# Side-chain substitutions in a minibinder against a DUF6265 protein

The target is a DUF6265 domain-containing protein from Sphingomonadales.

Target sequence: MLLLALVIAAPTPDLGWLAGSWTAEDGSRWTQETWSAQRGGVLLGTGLSGNGEVAKSFEFMRIAPDAEGRLVFWGSPEGKAPVAFRWEAGAAGEAVFVNAAHDYPQRIAYRRDGPALIATISLADGSRAQSWRYTRDK

Starting minibinder sequence: QEDLDEDPVYSVLSALQPFVRLLEAGGPAADEAIRRLTPYMTPAERERFRAAMRRGDFASAGQILFADWVAYREARR

The two are predicted to dock like this:
């Protein structure tokens, strides 16, 4: 009797809770992230940061499934060559993307905290964490 | 020029870019940042940092320096 291995594609994680326009402020300094509604597993994102009336930095981002259906976060600071971070299964309500081959960050995490969106970068073990607390734009 | 004692203003991966630009430019500001942050490097990080600087890989060098800056900030809180 021949045993056939079934390849079952895992469902694409639902990241609809990430979608929106988000701002964090500290005095005159500000950071914004935008994320499109998830479609076909894909979200497109931007980062924009500045001080008062002056924009200082930007980033293009996407979250999209690879050929195996696993989500990958691609970050392109200043439009430069993108860096990939792969989905890691974890706590419910959290999206975690890892690239242990990078010096820093090795981990990018998003979660909701009530109405807030928390973004964190860190080493793979969560140490040396830097976080942003975003409020949804009105 | 980045003030090492200020909280970051940039999003996610773009937060590293001021350090990348600082190292690319070089000079006294870069030397001072390296001097202040080197004590937070492990020996392995220090070797990778030096190698990256020698080959002009300021993205990698900036990644290491930013990680050490986070540790620097945590020690001063």
């Amino acid at each position: 009797m021949l045993l056939l291995a079934l390849v079952i594609a895992a469902p694409t994680p639902d990241l609809g809770w990430l979608a929106g326009s988000w701002t964090a402020e500290d005095g005159s300094r500000w950071t914004q992230e935008t994320w499109s509604a998830q479609r076909g597993g894909v979200l497109l994102g931007t980062g924009l940061s500045g001080n008062g009336e002056v924009a200082k930095s930007f980033e293009f981002m996407r979250i999209a499934p690879d050929a195996e259906g696993r989500l990958v976060f691609w970050g392109s600071p200043e439009g430069k060559a993108p860096v990939a971070f792969r989905w890691e299964a974890g706590a419910a309500g959290e999206a975690v993307f890892v690239n242990a081959a990078h010096d820093y960050p090795q981990r990018i995490a998003y979660r909701r905290d009530g109405p807030a969106l928390i973004a964190t970068i860190s080493l793979a073990d969560g140490s040396r964490a830097q976080s942003w607390r975003y409020t949804r734009d009105k | 020029q980045e003030d090492l004692d200020e909280d970051p203003v940039y999003s996610v991966l773009s937060a590293l870019q001021p350090f990348v630009r600082l190292l690319e430019a070089g000079g006294p500001a870069a030397d001072e940042a390296i001097r202040r942050l080197t004590p937070y490097m492990t020996p392995a990080e220090r070797e990778r940092f030096r190698a990256a600087m020698r080959r002009g890989d300021f993205a990698s060098a900036g990644q290491i320096l930013f990680a050490d800056w986070v540790a620097y900030r945590e020690a001063r809180r």

All structures and effects on binding described here are computational predictions, not measurements.

## 1. S14N

S14N, in helix 1 of the binder, is expected to hurt binding relative to the starting design, which serves as the first reference. The original serine is linked to target E59 by a backbone hydrogen bond. The asparagine mutant cannot be placed reliably on the target, so the contacts do not reveal why this modest polar change is unfavorable.

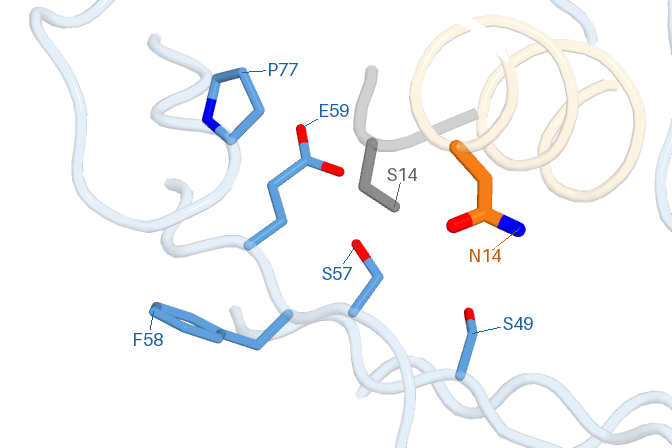
S14N laid onto the reference pose, with the old side chain in gray, the new one in orange and target residues, including S57, F58 and E59, in blue. Throughout, dashed lines are the polar contacts of just the one model drawn; some don't hold up in repeat predictions, and the text doesn't count them.

## 2. V70M

Predicted binding is reduced by V70M in helix 4. In the reference, the valine rests against target R128, whereas the mutant has no dependable bound arrangement. Arginine offers a short hydrocarbon stretch for packing, and a compact valine may suit it better than a long, flexible methionine.

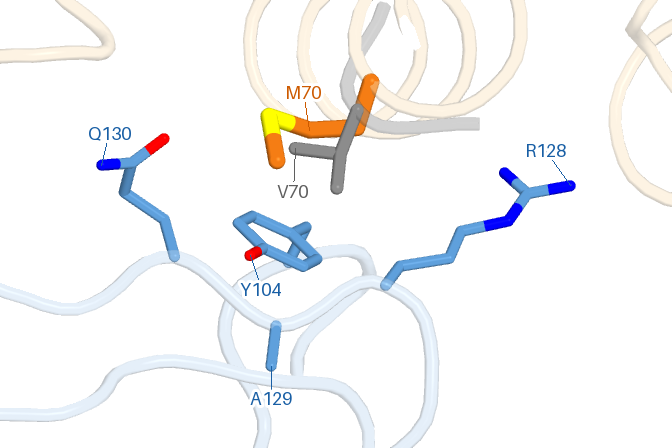
V70M beside target Y104, R128, A129 and Q130.

## 3. E45Y

The helix 3 substitution E45Y lowers predicted binding. The glutamate forms a salt bridge with target R128, which a neutral tyrosine cannot reproduce. Loss of that charge pair is a plausible cause, although the mutant's position on the target is uncertain and the bulk of the ring could also matter.

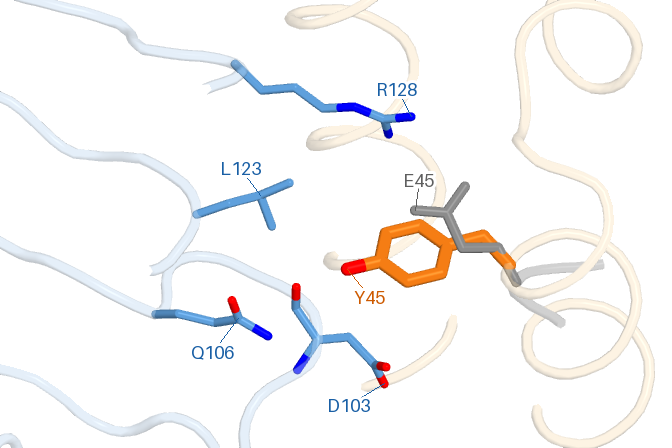
E45Y overlaid on the reference pose, with target D103, Q106, L123 and R128.

## 4. E45R and S60K

Together, E45R in helix 3 and S60K in helix 4 are expected to hurt. The first replaces the acidic partner of target R128 with a like charge, and the second lengthens a side chain that only grazes target D103. No reliable complex emerges. Repulsion from R128 is a reasonable inference, but the two effects cannot be separated.

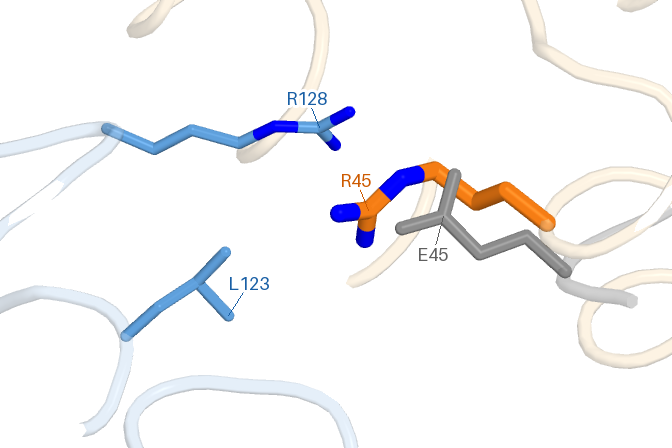
E45R superimposed on the reference pose, near target L123 and R128.

## 5. V70Q

With V70Q in helix 4, predicted binding falls. Glutamine replaces the valine that lies against target R128, and its own contacts remain undetermined. Since polar glutamine and nonpolar methionine both fare worse than valine, the preference here may concern a short, branched shape more than hydrophobicity alone.

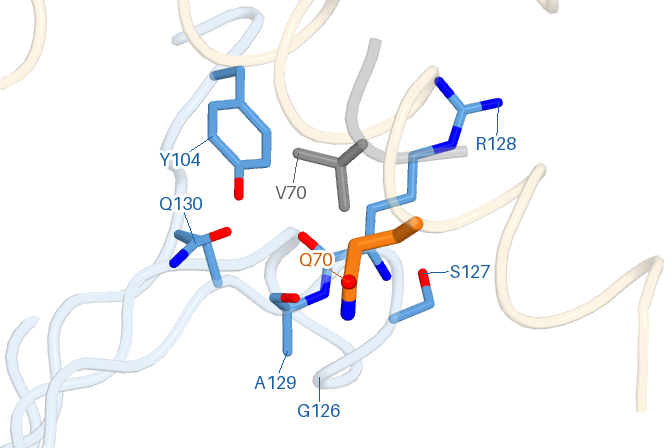
V70Q laid onto the reference pose, with target Y104 and the stretch from G126 to Q130.

## 6. S11G

S11G, in the loop before helix 1, leaves predicted binding essentially unchanged. Removing the hydroxyl costs a hydrogen bond to target E59, but glycine keeps the backbone hydrogen bond to target S49 and adds one to T31. Nearby, binder V12 gains packing against target I121, while binder L13 loses its packing against target E59. The gains and losses appear to offset each other, and the reference retains serine.

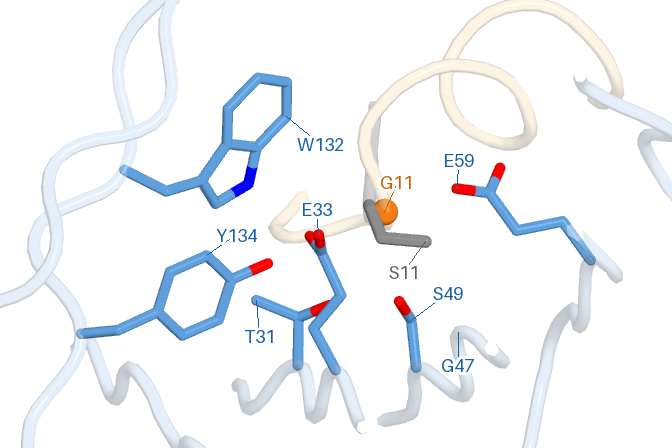
S11G among target residues including T31, S49, E59 and W132.

## 7. S14D

The helix 1 substitution S14D is expected to make little difference. Aspartate preserves the backbone hydrogen bond to target E59, adds a hydrogen bond to target S57 and fits against the strand from S57 to E59. It also brings a negative charge close to target E78, which may cancel those gains. Elsewhere, binder S11 meets target E33, and binder V12 shifts from target I108 to I121.

Aspartate and asparagine are similar in size, so bulk alone is unlikely to explain the S14N result. The substitution is not carried forward.

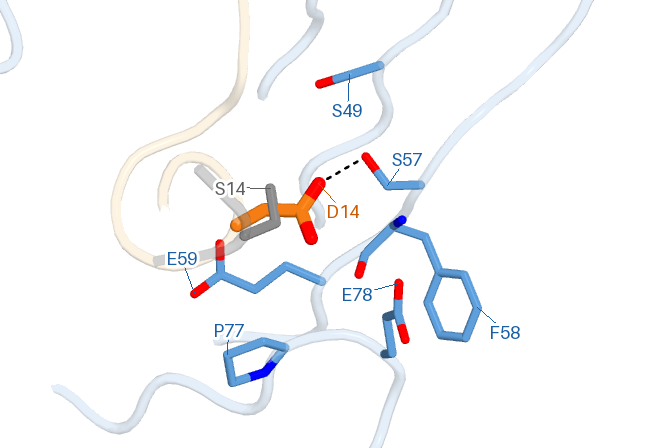
S14D with target S49, S57, F58, E59, P77 and E78.

## 8. A67K

Introducing A67K into helix 4 reduces predicted binding. The alanine methyl group sits against target Y104, a residue also contacted by binder L16, Q63 and F66. A long, charged lysine is probably hard to accommodate in this cluster, though the mutant yields no trustworthy geometry to confirm it.

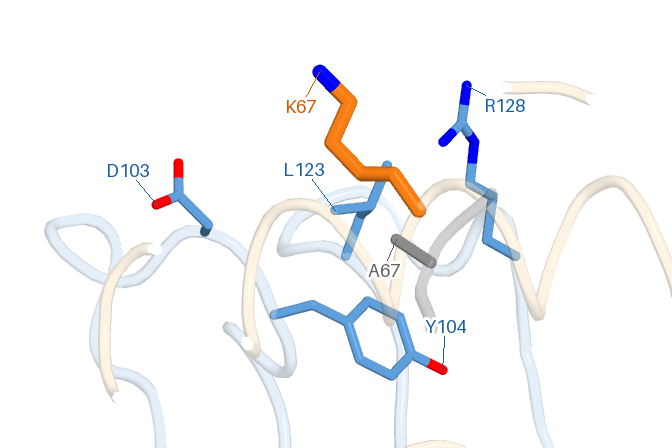
A67K overlaid on the reference pose, with target D103, Y104, L123 and R128.

## 9. P8Q and L13I

The mutant combining P8Q in the N-terminal loop with L13I in helix 1 is predicted to bind less well. The proline makes only glancing contact with target R29 and Q130, whereas the leucine nestles among target E59, G75, P77, F85 and P105. Where the replacements would sit is unclear. Isoleucine branches closer to the backbone and may fit this pocket poorly, while losing proline may loosen the loop. Either could be responsible.

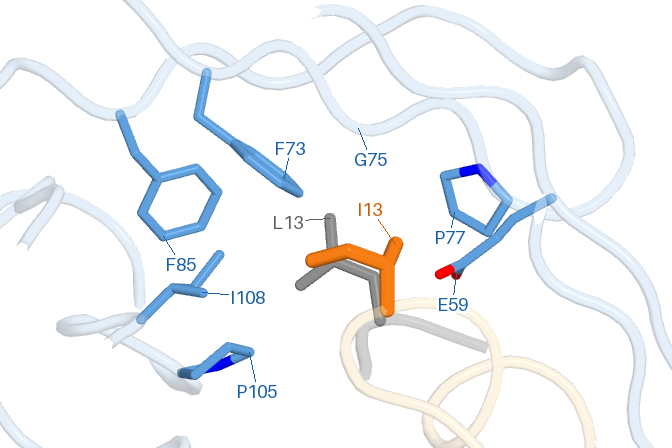
L13I among target residues including F73, G75, P77, F85 and P105.

## 10. A15S

A15S in helix 1 is expected to hurt. Alanine lies against the indole ring of target W132, and the serine mutant has no well-defined placement. A hydroxyl group is costly to remove from water unless it finds a hydrogen-bond partner, which may explain why this aromatic surface favors a plain methyl group.

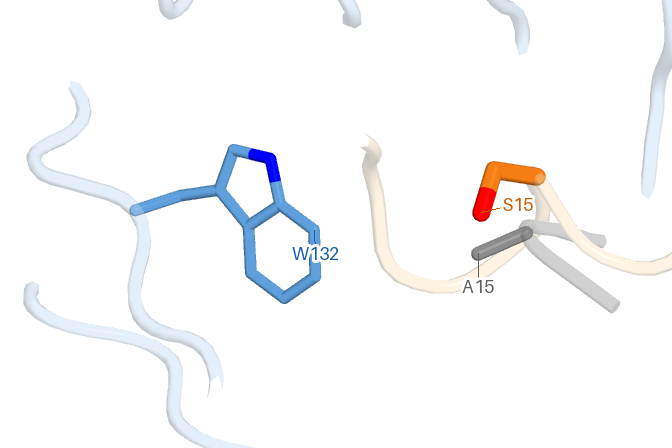
A15S next to target W132.

## 11. V9N and F66I

Predicted binding drops when the loop substitution V9N is paired with F66I in helix 4. In the reference, the valine leans on target R29 and the phenylalanine on target Y104. One substitution makes a nonpolar side chain polar, and the other removes an aromatic ring. Both could weaken packing, but the modelled complex is too uncertain to show this, and neither is tested alone.

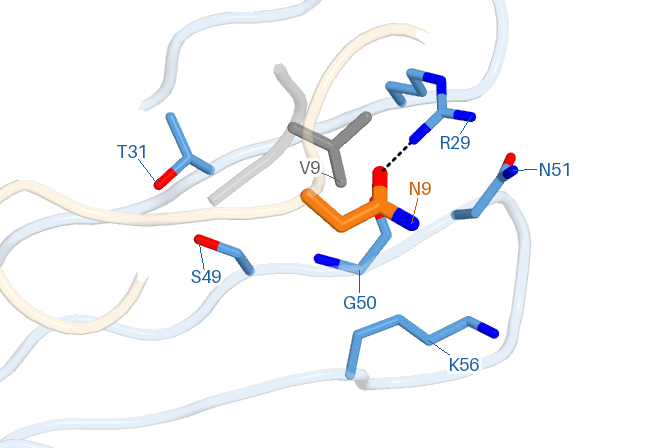
V9N with target residues including R29, T31, S49 and K56.

## 12. E45D and R73I

E45D in helix 3, made together with R73I in helix 4, reduces predicted binding. Aspartate keeps the charge that pairs with target R128 but has a shorter reach. The isoleucine side chain cannot replace the arginine's hydrogen bond to target Q130. With the new contacts unresolved, the result may reflect either change and does not establish that aspartate is too short.

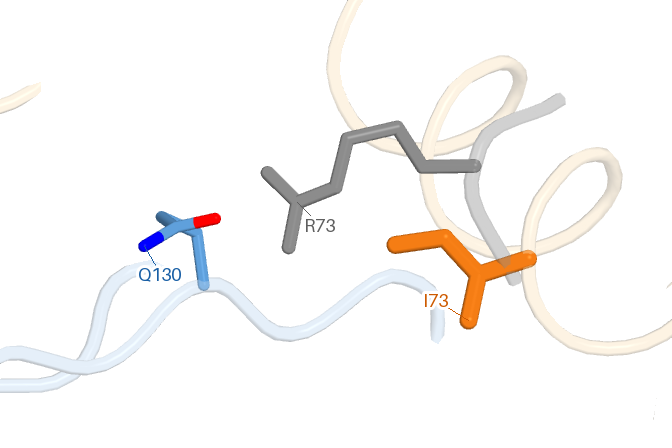
R73I superimposed on the reference pose, beside target Q130.

## 13. E45K

The charge reversal E45K in helix 3 is expected to weaken binding. It puts a positive side chain where glutamate pairs with target R128, and no convincing bound position is found. Every mutant altered at binder position 45 fares worse than the reference. The single substitutions to tyrosine and lysine give the clearest support for keeping this salt bridge.

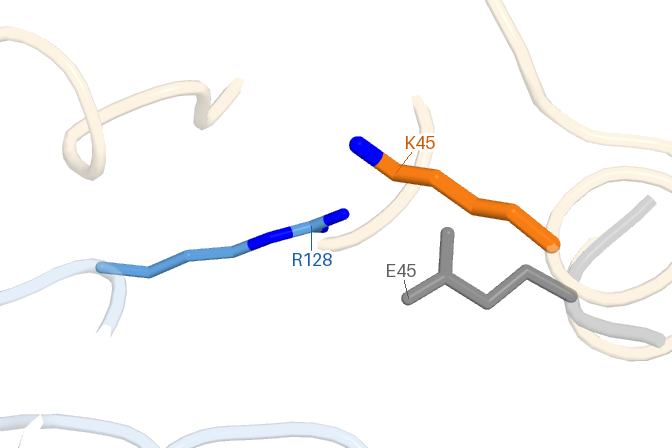
E45K laid onto the reference pose, beside target R128.

## 14. D7M and L13M

With D7M in the N-terminal loop and L13M in helix 1, predicted binding is greatly improved. Binder M7 keeps the backbone hydrogen bond to target R29 while removing a negative charge near target D26. Binder M13 keeps the backbone hydrogen bond to target E59 and the packing against G75, P77, F85 and P105, and it trades packing on E59 for contact with target V83.

Neighboring residues also adjust. Binder E6 gains a backbone hydrogen bond to target R29, binder V9 moves from R29 to target Q130 and W132, and binder Q17 loses contact with target P77. Relief of charge repulsion and a better pocket fit by the unbranched methionine are both plausible, but their shares are unknown. This double mutant becomes the reference.

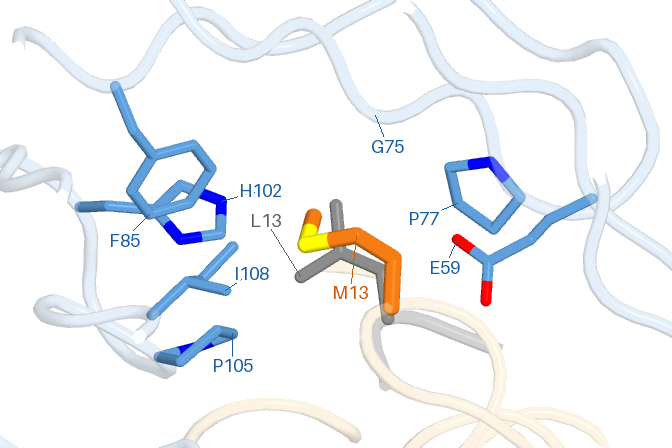
L13M among target residues including E59, G75, P77, F85 and P105.

## 15. A59D

A59D, in helix 4 of the new reference, is expected to help. The alanine has no consistent contact with the target, whereas aspartate lies against target K80 and forms a salt bridge with it. Binder Q17 also gains a hydrogen bond to target E78. The benefit probably comes from extending the interface with a complementary charge at a previously unused position. The reference now carries D7M, L13M and A59D.

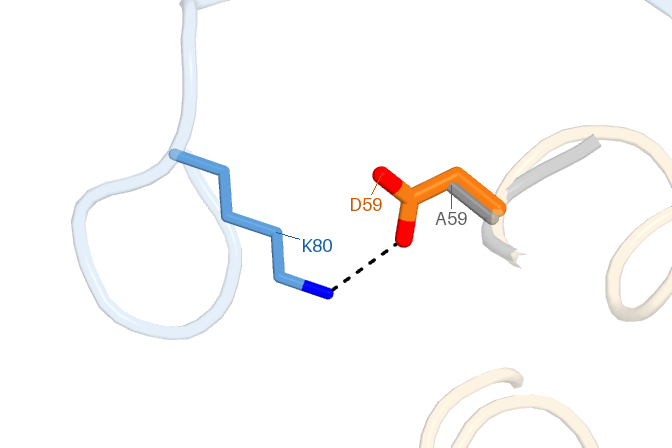
A59D next to target K80.

## 16. S11G

In this background, the loop substitution S11G has no appreciable effect on predicted binding. Glycine retains the backbone hydrogen bond to target S49 and loses the serine's bond to target E59. Binder V12 picks up a backbone hydrogen bond to that glutamate and exchanges target I108 for I121 and W132, while binder M13 loses packing against target V83 and P105. The serine hydroxyl thus seems dispensable in both backgrounds, but the reference stays as it is.

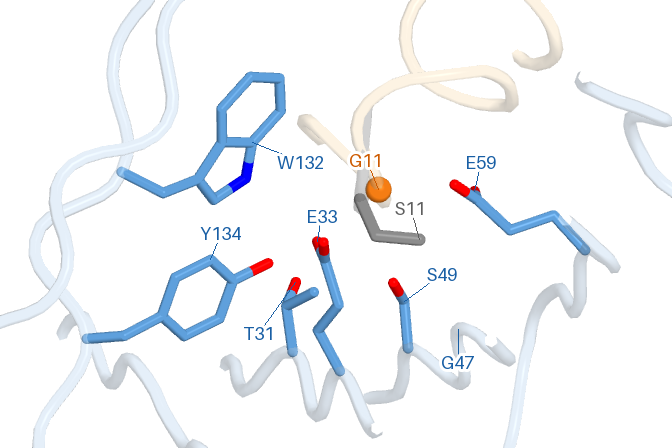
S11G with target residues including T31, E33, S49 and E59.

## 17. V9P and Q63G

Combining V9P in the loop with Q63G in helix 4 lowers predicted binding. Proline preserves the valine's packing against target Q130 and W132 and adds a backbone hydrogen bond to W132. Glycine gives up the glutamine's hydrogen bond to target H102 and its packing along H102, D103 and Y104, leaving only a faint contact with Y104.

Binder Q17 also loses its hydrogen bond to target E78, although binder F66 and A67 gain contacts with target I121 and R128, respectively. Removal of the glutamine looks the likelier cause, especially as glycine tends to destabilize helices, but the pair does not isolate it. Neither substitution is kept.

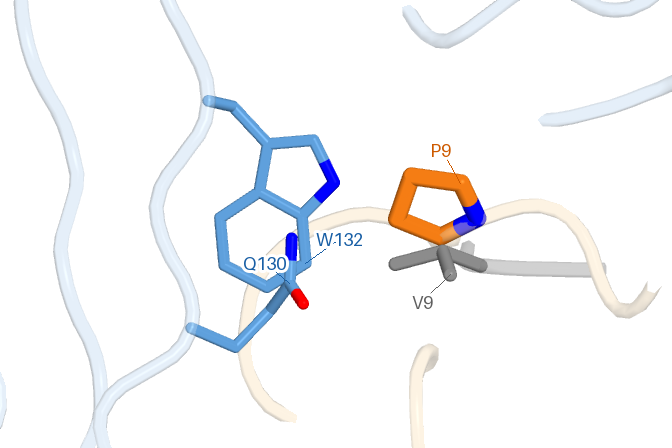
V9P beside target Q130 and W132.

## 18. L16T

Predicted binding is improved by L16T in helix 1. Leucine packs against target Y104, which the smaller threonine scarcely reaches, so the local contact does not explain the gain. Nearby, binder V12 moves from target I108 to I121 and W132, and binder M13 adds packing against target E59. A smaller side chain may let the helix settle more favorably, although a similar V12 shift accompanies S11G without benefit. L16T is carried forward.

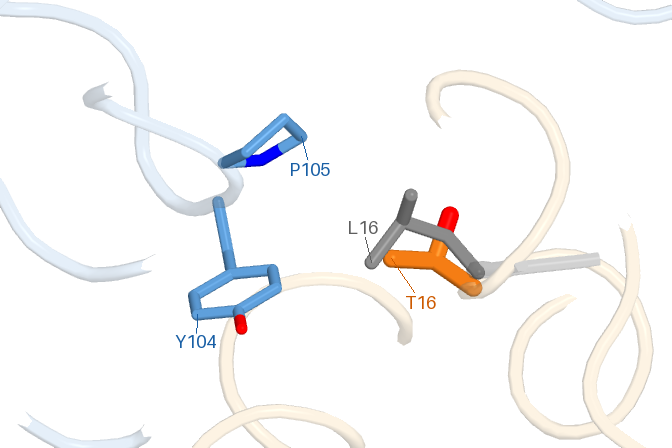
L16T with target Y104 and P105.

## What the target asks of a binder

The best design overall carries D7M, L13M, L16T and A59D. It is predicted to bind far better than the starting design, and its interface is modelled with confidence.

Final sequence: QEDLDEMPVYSVMSATQPFVRLLEAGGPAADEAIRRLTPYMTPAERERFRAAMRRGDFDSAGQILFADWVAYREARR

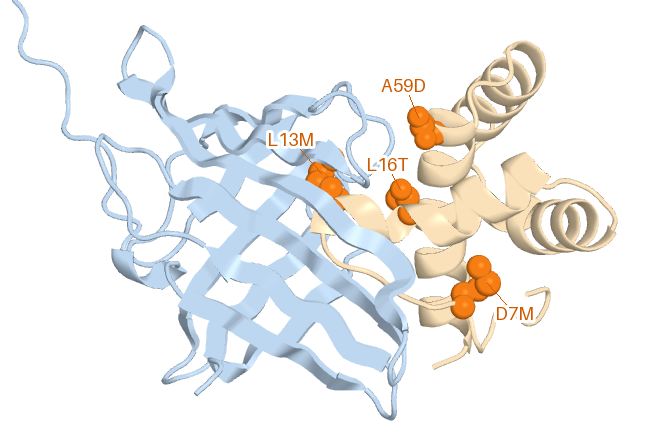
The whole final complex, with the target in pale blue, the binder in pale orange and the side chains changed by D7M, L13M, L16T and A59D as orange spheres.

The predictions favor a binder whose N-terminal loop and first helix make backbone hydrogen bonds to target R29, S49, E59 and W132. Within this segment, they favor a flexible, nonpolar methionine at binder position 13, in the pocket lined by target F73, G75, P77, V83, F85 and P105, together with an uncharged methionine at position 7. Alanine is preferred to serine at position 15, against target W132, and threonine to leucine at position 16. Position 11 accepts serine or glycine, and position 14 serine or aspartate.

On helices 3 and 4, the favored pattern combines complementary charge with close packing. Binder E45 and D59 pair with target R128 and K80, respectively. Further modelled salt bridges, not tested by substitution, join binder D68 to target R128 and binder R48 to target D103. Compact binder A67 and V70 suit target Y104 and R128, while support for keeping binder Q63, F66 and R73 comes only from double mutants.

The predictions argue against a positive or aromatic residue at binder position 45, long side chains at 67 and 70, a hydroxyl at 15 and asparagine at 14. More tentatively, they also disfavor an acidic side chain close to target D26.